Interviewer: The target is a DUF3168 domain-containing protein from Amycolatopsis.

Target sequence: MRFVVELGDLIARHLAAAGVGIYRADAGYAATETGIVFGGLPADPPRALALLLYPLTHDTDADAEYGLRIRFRSAGQDPRDLFDLVDGAFDALAGASEQQLGLGVHLVSRETSNPSGTDQNGRYVHTDTYRIRAHHPTRYRQ

Starting minibinder: GVPVEELTIDELREMMNAYRIMMGYDPNDPDGVMPDEDLASLTDEEKRALARIYEAYLAELAQ

Backbone model:
Amino acid sequence: MRFVVELGDLIARHLAAAGVGIYRADAGYAATETGIVFGGLPADPPRALALLLYPLTHDTDADAEYGLRIRFRSAGQDPRDLFDLVDGAFDALAGASEQQLGLGVHLVSRETSNPSGTDQNGRYVHTDTYRIRAHHPTRYRQ
Amino acid sequence: GVPVEELTIDELREMMNAYRIMMGYDPNDPDGVMPDEDLASLTDEEKRALARIYEAYLAELAQ
């Protein structure tokens, strides 16, 4: 699981460096910030991206594939703001490789992009899934 | 094992919380746990993946 944690951290840092949102390890987010978080969309901040990175192959494979679910939420009820957030992440991630992300990443591609209704406060939610192909060295496959 | 269709919201919350702890979130911040609606939106594939992550997390704690 260390590689999944490291890859997830690098993806979040890359999104932050690209200006998609703020990634902060030690504190919550201000209501005006776009929060990059892991897991699902928390109650706050209103505008957010939630990353769920998971392996699609066994941990012993040297060339492994990963799924990345990103759930997006805009603070308001303006779908153009949500589309800007979704497109910003796509621009930062689609076609990325080791030059952008490191860790032996061969390619990042978006597989699906779908509206996902609203959260409990009526805020629009959108879900993209990405596939990531990467070289995952282990102690036996360096 | 339990089929992922039979996982309760409370079980999904526990697994998601473990994932978030692995990613560096504070385990003492219960407000960082996902709302029920977000957990209910997980697909079966996502639930299976989360369960695999959770099993690996528990295995690391046992060491």

Designer: All structures and outcomes here come from comparing computed predictions, not from measurements.

Interviewer: Would the binder mutations M22N and L42Q together tighten or loosen the grip on the target?

Designer: Loosen it, by prediction. Binder M22, in helix 1, rests against target M1 and V5, while loop residue L42 grazes target L52 and R69. The variant cannot be placed reliably on the target. A short, polar asparagine probably suits that greasy patch less than methionine does, but either mutation could be responsible.

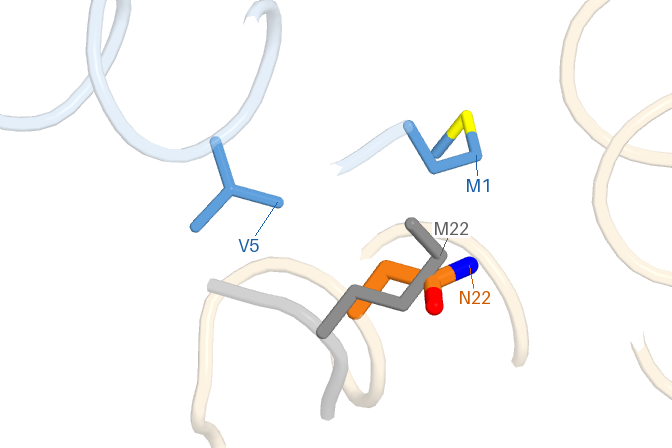
M22N beside target M1 and V5, with the old side chain gray, the new one orange and target residues blue. Dashes in these pictures mark polar contacts in a single prediction; the discussion ignores those that don't recur across predictions.

Interviewer: What verdict would you give R20A with D38L?

Designer: Strongly unfavourable; predicted binding goes far down. Binder R20, in helix 1, hydrogen-bonds to the backbone of target F38. Binder D38, in helix 2, bonds to the backbone of target L41 and forms a salt bridge with target R71. Neither replacement side chain can make such polar contacts, which may be why no dependable arrangement emerges.

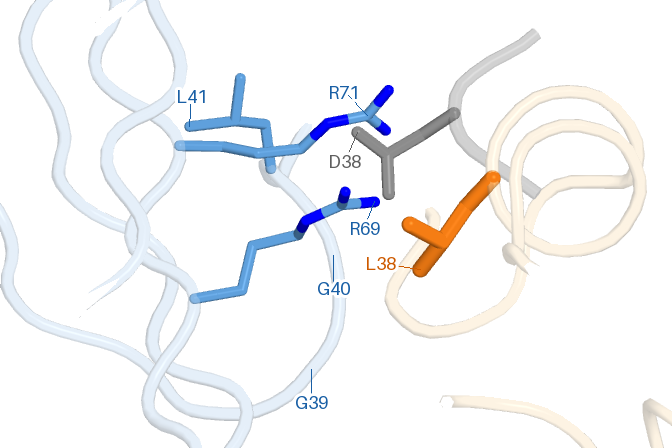
D38L with target G39, G40, L41, R69 and R71.

Interviewer: Would you expect E46K to destabilise the complex?

Designer: Yes, it is predicted to be greatly destabilised. Binder E46, in helix 3, lies against target R69 and forms a salt bridge with it. The variant's position is uncertain, but reversing the charge plausibly turns attraction into repulsion.

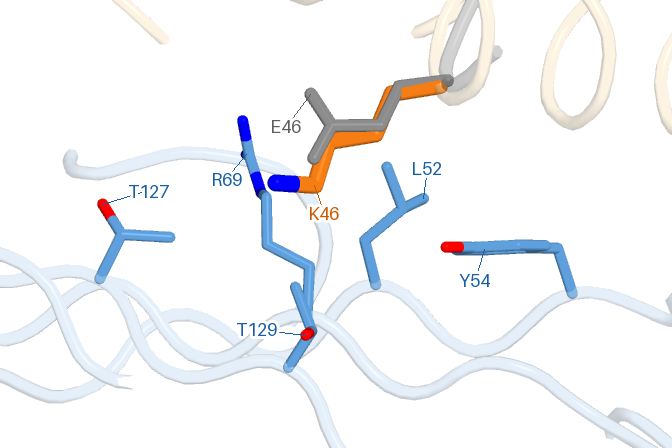
E46K laid onto the earlier pose, near target L52, Y54 and R69.

Interviewer: What's the effect of M23I with E37Q?

Designer: Negative, as modelled. Binder M23, in helix 1, nestles against target V5, G8 and F38, and binder E37, in helix 2, hydrogen-bonds to the backbone of target Q120. Branched isoleucine may fit less easily than flexible methionine, but with no trustworthy structure for the variant, I can't divide the blame.

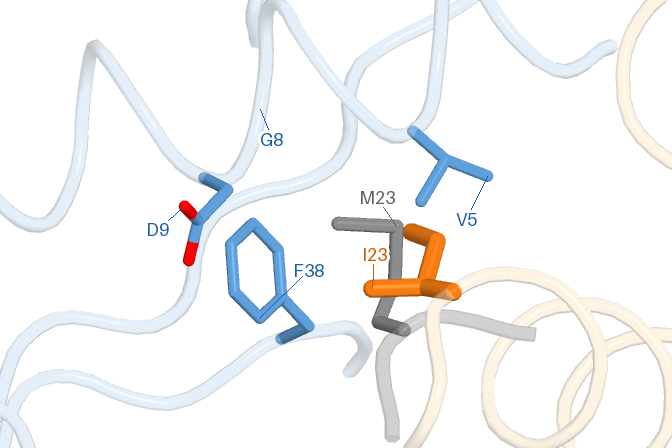
M23I among target V5, G8, D9 and F38.

Interviewer: What would you anticipate from E37I alone?

Designer: Essentially no change in predicted binding, so it isn't kept. The bond to target Q120 goes, isoleucine meets target G40, and the binder shifts. Binder D38 loses its bond to target L41, while binder S41 gains one to target R71 and binder E45 pairs with target R69. The gains may offset the losses.

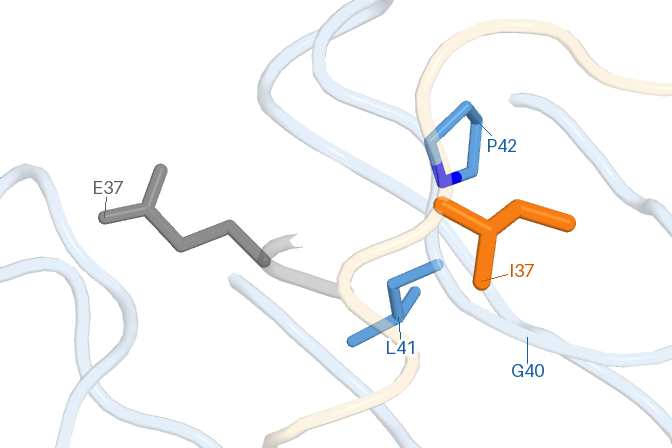
E37I near target G40, L41 and P42, with the old binder laid onto the new pose.

Interviewer: Does L42D retain, exceed or fall short of the starting design's binding?

Designer: It exceeds it in the prediction and becomes the working design. Leucine only skimmed target L52 and R69, whereas aspartate forms salt bridges with target R69 and R71. Binder D38 and S41 also gain backbone hydrogen bonds with that R71. A negative side chain seems to make better use of a loop position facing positive arginines.

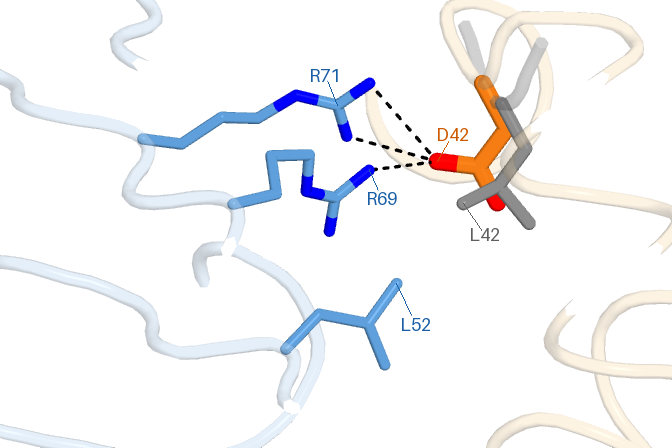
L42D with target L52, R69 and R71.

Interviewer: Would adding E11D tighten or loosen the grip?

Designer: Loosen it sharply, the prediction says. Neither acid at this helix 1 position makes lasting contact with the target, though the bond between binder S41 and target R71 disappears. Aspartate generally favours helices less than glutamate, so the effect could be indirect; the contacts don't explain its size.

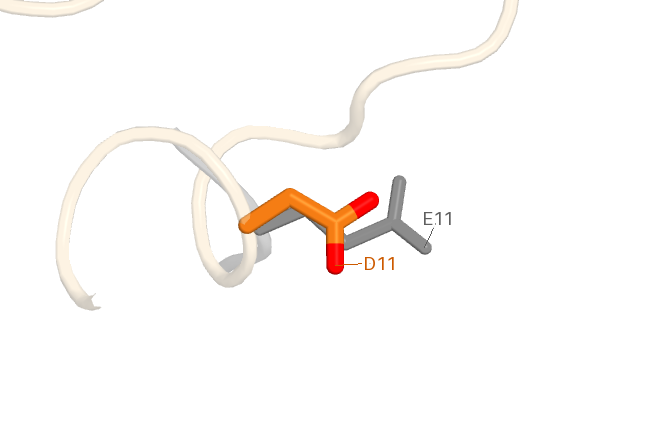
E11D, with no target residue close enough to draw.

Interviewer: What's your verdict on R52F?

Designer: Neutral; computed binding is about flat. Binder R52, in helix 3, hydrogen-bonds to the backbone of target P55, and phenylalanine leans on that proline instead. Nonpolar contact apparently makes up for the lost bond. The working design keeps arginine.

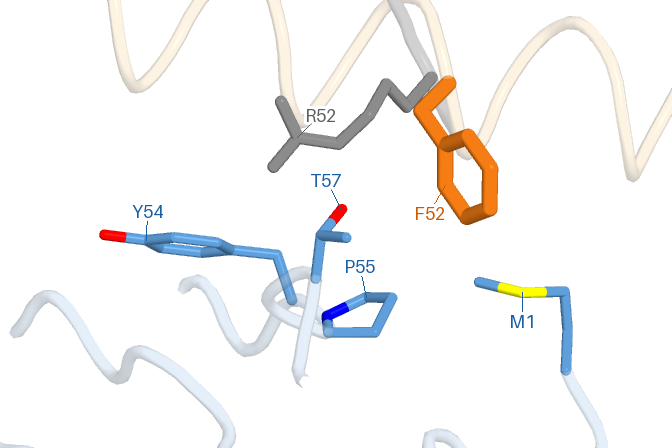
R52F with target M1, Y54, P55 and T57.

Interviewer: Would you expect Y25L to destabilise the complex?

Designer: Yes, the predicted loss is large. Binder Y25, in a loop, touches target A27 and F38 and hydrogen-bonds to the latter's backbone. Leucine reaches target A25 and F38 but loses the bond, and binder M34 comes away from target L41 and P42. Tyrosine's ring and hydroxyl may help anchor the whole loop.

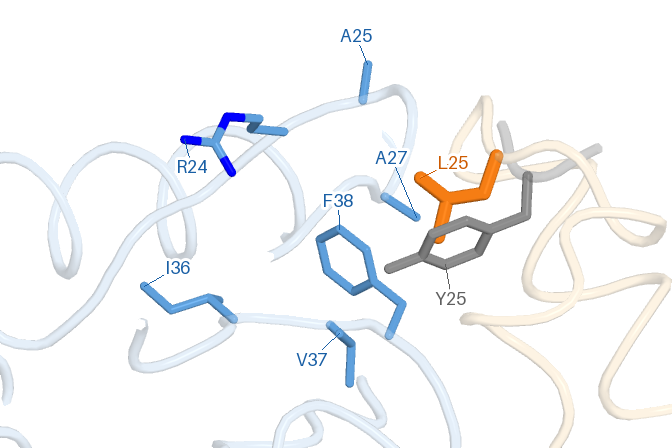
Y25L near target A25, A27, V37 and F38.

Interviewer: How would you sum up Y19S with L50W?

Designer: Very negative for predicted binding. Binder Y19, in helix 1, lies across target F38, G39 and L52 and bonds to the backbone of target L53. Binder L50, in helix 3, also meets target L52. No convincing bound structure remains. Serine may leave a gap and tryptophan may crowd its neighbours, but their effects aren't separable.

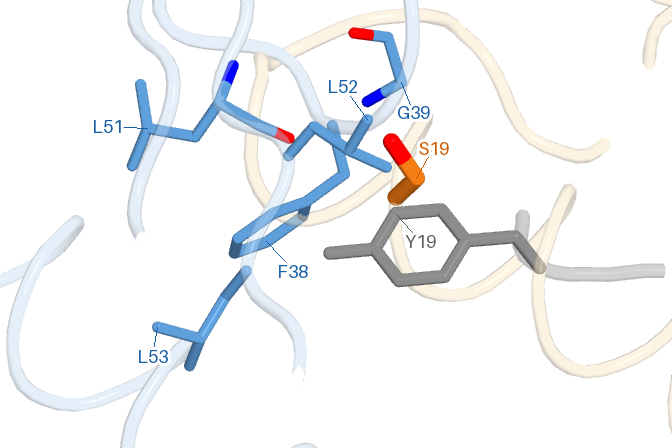
Y19S laid onto the earlier pose, with target F38, G39, L52 and L53.

Interviewer: If you tried M22Y with P35I, what would you anticipate?

Designer: A decline in modelled binding. Tyrosine keeps position 22's contact with target M1. In the binder's loop, P35 sat against target P42 and Q120; isoleucine instead makes a backbone-to-backbone bond with target L41. Binder V33 gains a similar bond with target A43, but binder M34 leaves target L41 and P42, and binder E46 loses a salt bridge to target R71. New hydrogen bonds need not repay what a rearrangement costs.

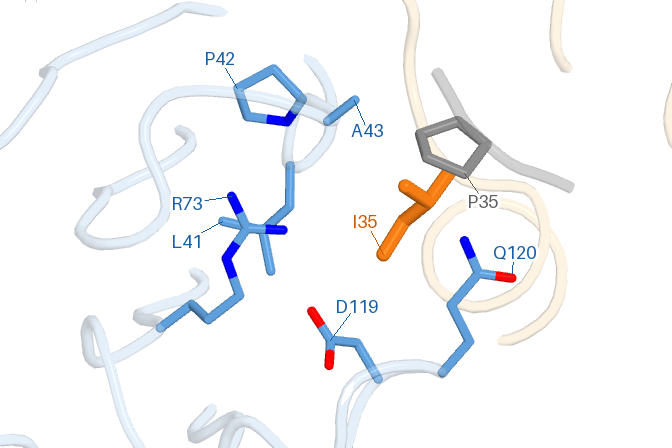
P35I with target L41, P42, A43 and Q120.

Interviewer: Does E37D retain, exceed or fall short of the working design's binding?

Designer: It is predicted to fall far short. Glutamate rested on target Q120, while the shorter aspartate contacts target G40 and bonds to its backbone. Isoleucine also traded Q120 for G40 without penalty, albeit in the starting design, so that exchange alone doesn't explain it. Aspartate may suit helix 2 poorly.

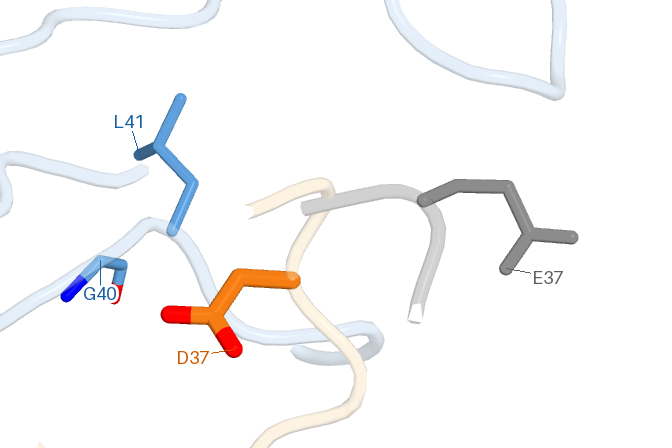
E37D near target G40 and L41, with the old binder laid onto the new pose.

Interviewer: Would P3N with D31N tighten or loosen the grip?

Designer: Tighten it, according to the prediction, and both join L42D in the working design. Both sit in binder loops. Position 3 has no stable target contact before or after, and position 31 just brushes target P42 either way. The contacts reveal neither the reason nor which mutation matters.

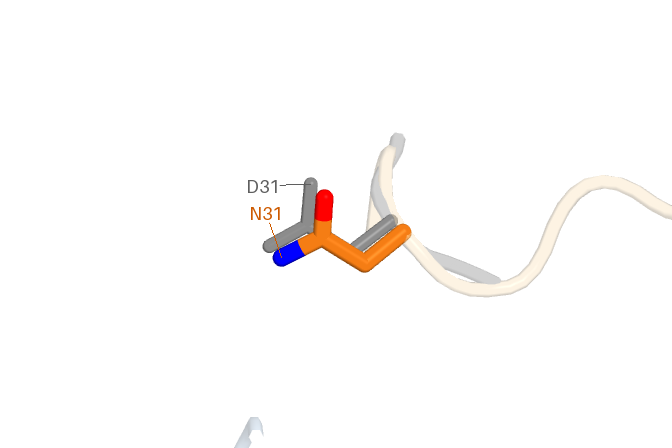
D31N, with no target residue near enough to show.

Interviewer: What verdict would you give G32P with T43S?

Designer: Unfavourable; predicted binding drops steeply. Both are loop mutations. Proline adds contact with target P42 where glycine had none, while position 43 stays off the target. Binder E60 reaches target M1, but binder M34 loses target L41 and P42, and binder D38 loses its backbone bond with target R71. Proline might distort the loop, though this pair can't establish that.

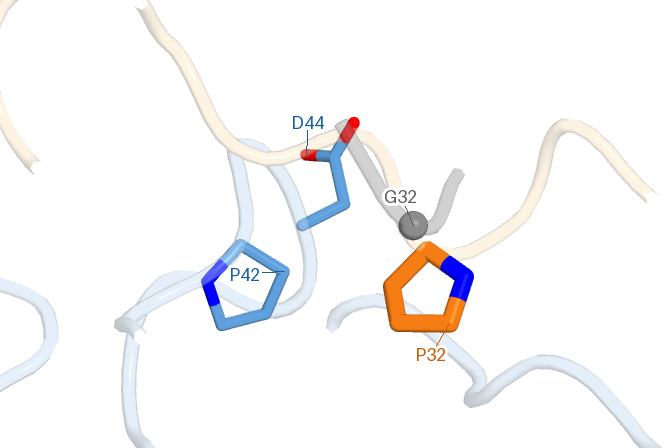
G32P beside target P42 and D44.

Interviewer: Would you expect T43S alone to destabilise the complex?

Designer: Yes, severely, as computed, so the previous loss needn't come from proline. Neither threonine nor serine holds any steady target contact, leaving the result unexplained at the interface. Threonine may help organise the turn into helix 3, next to binder D42.

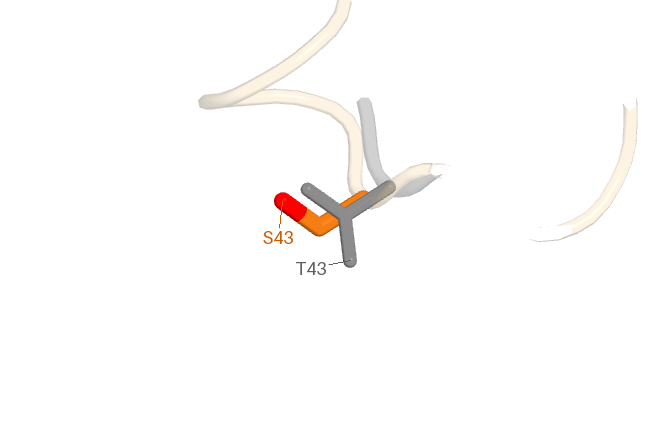
T43S, with no target residue within drawing range.

Interviewer: What's the effect of V33D with D42L?

Designer: Negative, by prediction. Binder loop position 33 only grazes target P42 and A43 with either residue. Restoring leucine at 42 removes the salt bridges to target R69 and R71, and binder M34 and P35 slip off target P42. That fits the earlier benefit of L42D, although V33D may contribute.

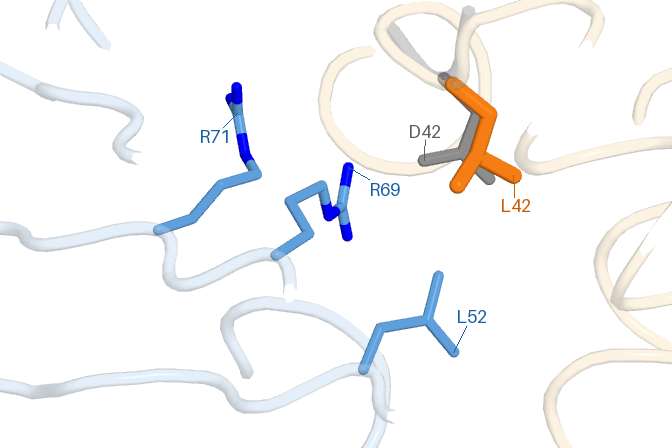
D42L with target L52, R69 and R71.

Interviewer: What outcome would you anticipate for D26A?

Designer: An improvement in predicted binding, and it enters the working design. This loop position has no persistent target contact as either aspartate or alanine. Removing the charge might change how the loop settles, but the contacts offer no explanation.

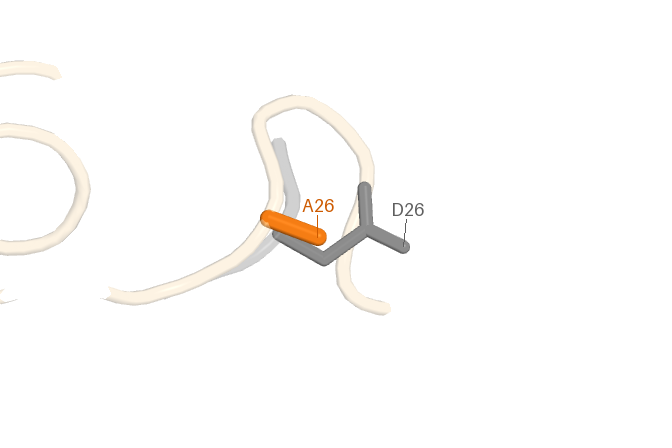
D26A, with no target residue close enough to appear.

Interviewer: Does D38N retain, exceed or fall short of the working design's binding?

Designer: It falls far short in the model. Binder D38 fits against target G40 and L41, bonds to that leucine's backbone, and holds target R71 through a salt bridge and a backbone bond. Asparagine keeps only the bond to L41, and extra contacts elsewhere don't compensate. Since the two side chains are similar in size, the charge probably matters.

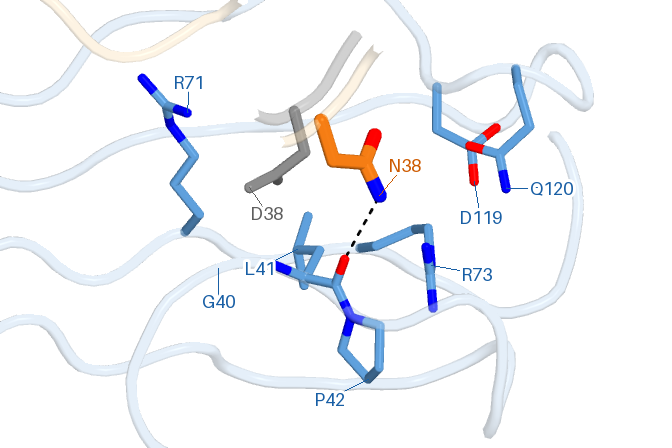
D38N among target G40, L41, P42 and R71.

Interviewer: Would I53V tighten or loosen the grip?

Designer: Loosen it greatly, as predicted. In helix 3, both residues touch target M1 and Y54. Some contacts appear elsewhere, but binder S41 loses its backbone bond with target R71 and binder E46 leaves target L52. Valine is one carbon smaller and may fill the space less snugly, even with the same partners.

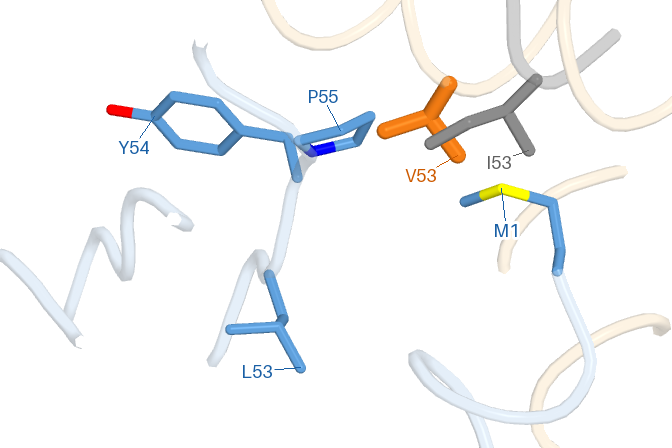
I53V with target M1, L53, Y54 and P55.

Interviewer: Which design comes out best overall?

Designer: The one carrying P3N, D26A, D31N and L42D. Its predicted binding is far better than the starting design's, and its interface is modelled with confidence.

Final sequence: GVNVEELTIDELREMMNAYRIMMGYAPNDPNGVMPDEDLASDTDEEKRALARIYEAYLAELAQ

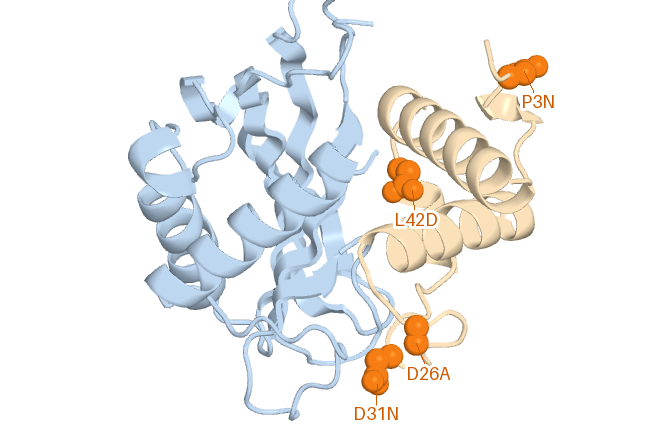
The final complex, with the target pale blue, the binder pale orange and the side chains changed by P3N, D26A, D31N and L42D as orange spheres.

Interviewer: What does this target want from a binder?

Designer: The predictions favour acidic side chains at binder positions 38, 42 and 46, facing target R69 and R71. They also favour keeping binder Y25, and probably Y19 and R20, to hydrogen-bond to the target backbone at F38 and L53. Around target M1, V5, F38 and Y54, they favour ample nonpolar side chains: binder I53, and probably M22 and M23. The evidence for 19, 20, 22 and 23 comes only from paired mutations. Away from the main contacts, the preferred binder has E11, T43, A26 and the pair N3 and N31.

Avoid neutralising or reversing the acids that face the arginines, shrinking binder I53, or pulling binder M34 off target P42, which accompanies several predicted losses. Don't assume that a conservative swap is safe either: E37I and R52F are tolerated, while E11D, E37D and T43S each sharply weaken predicted binding.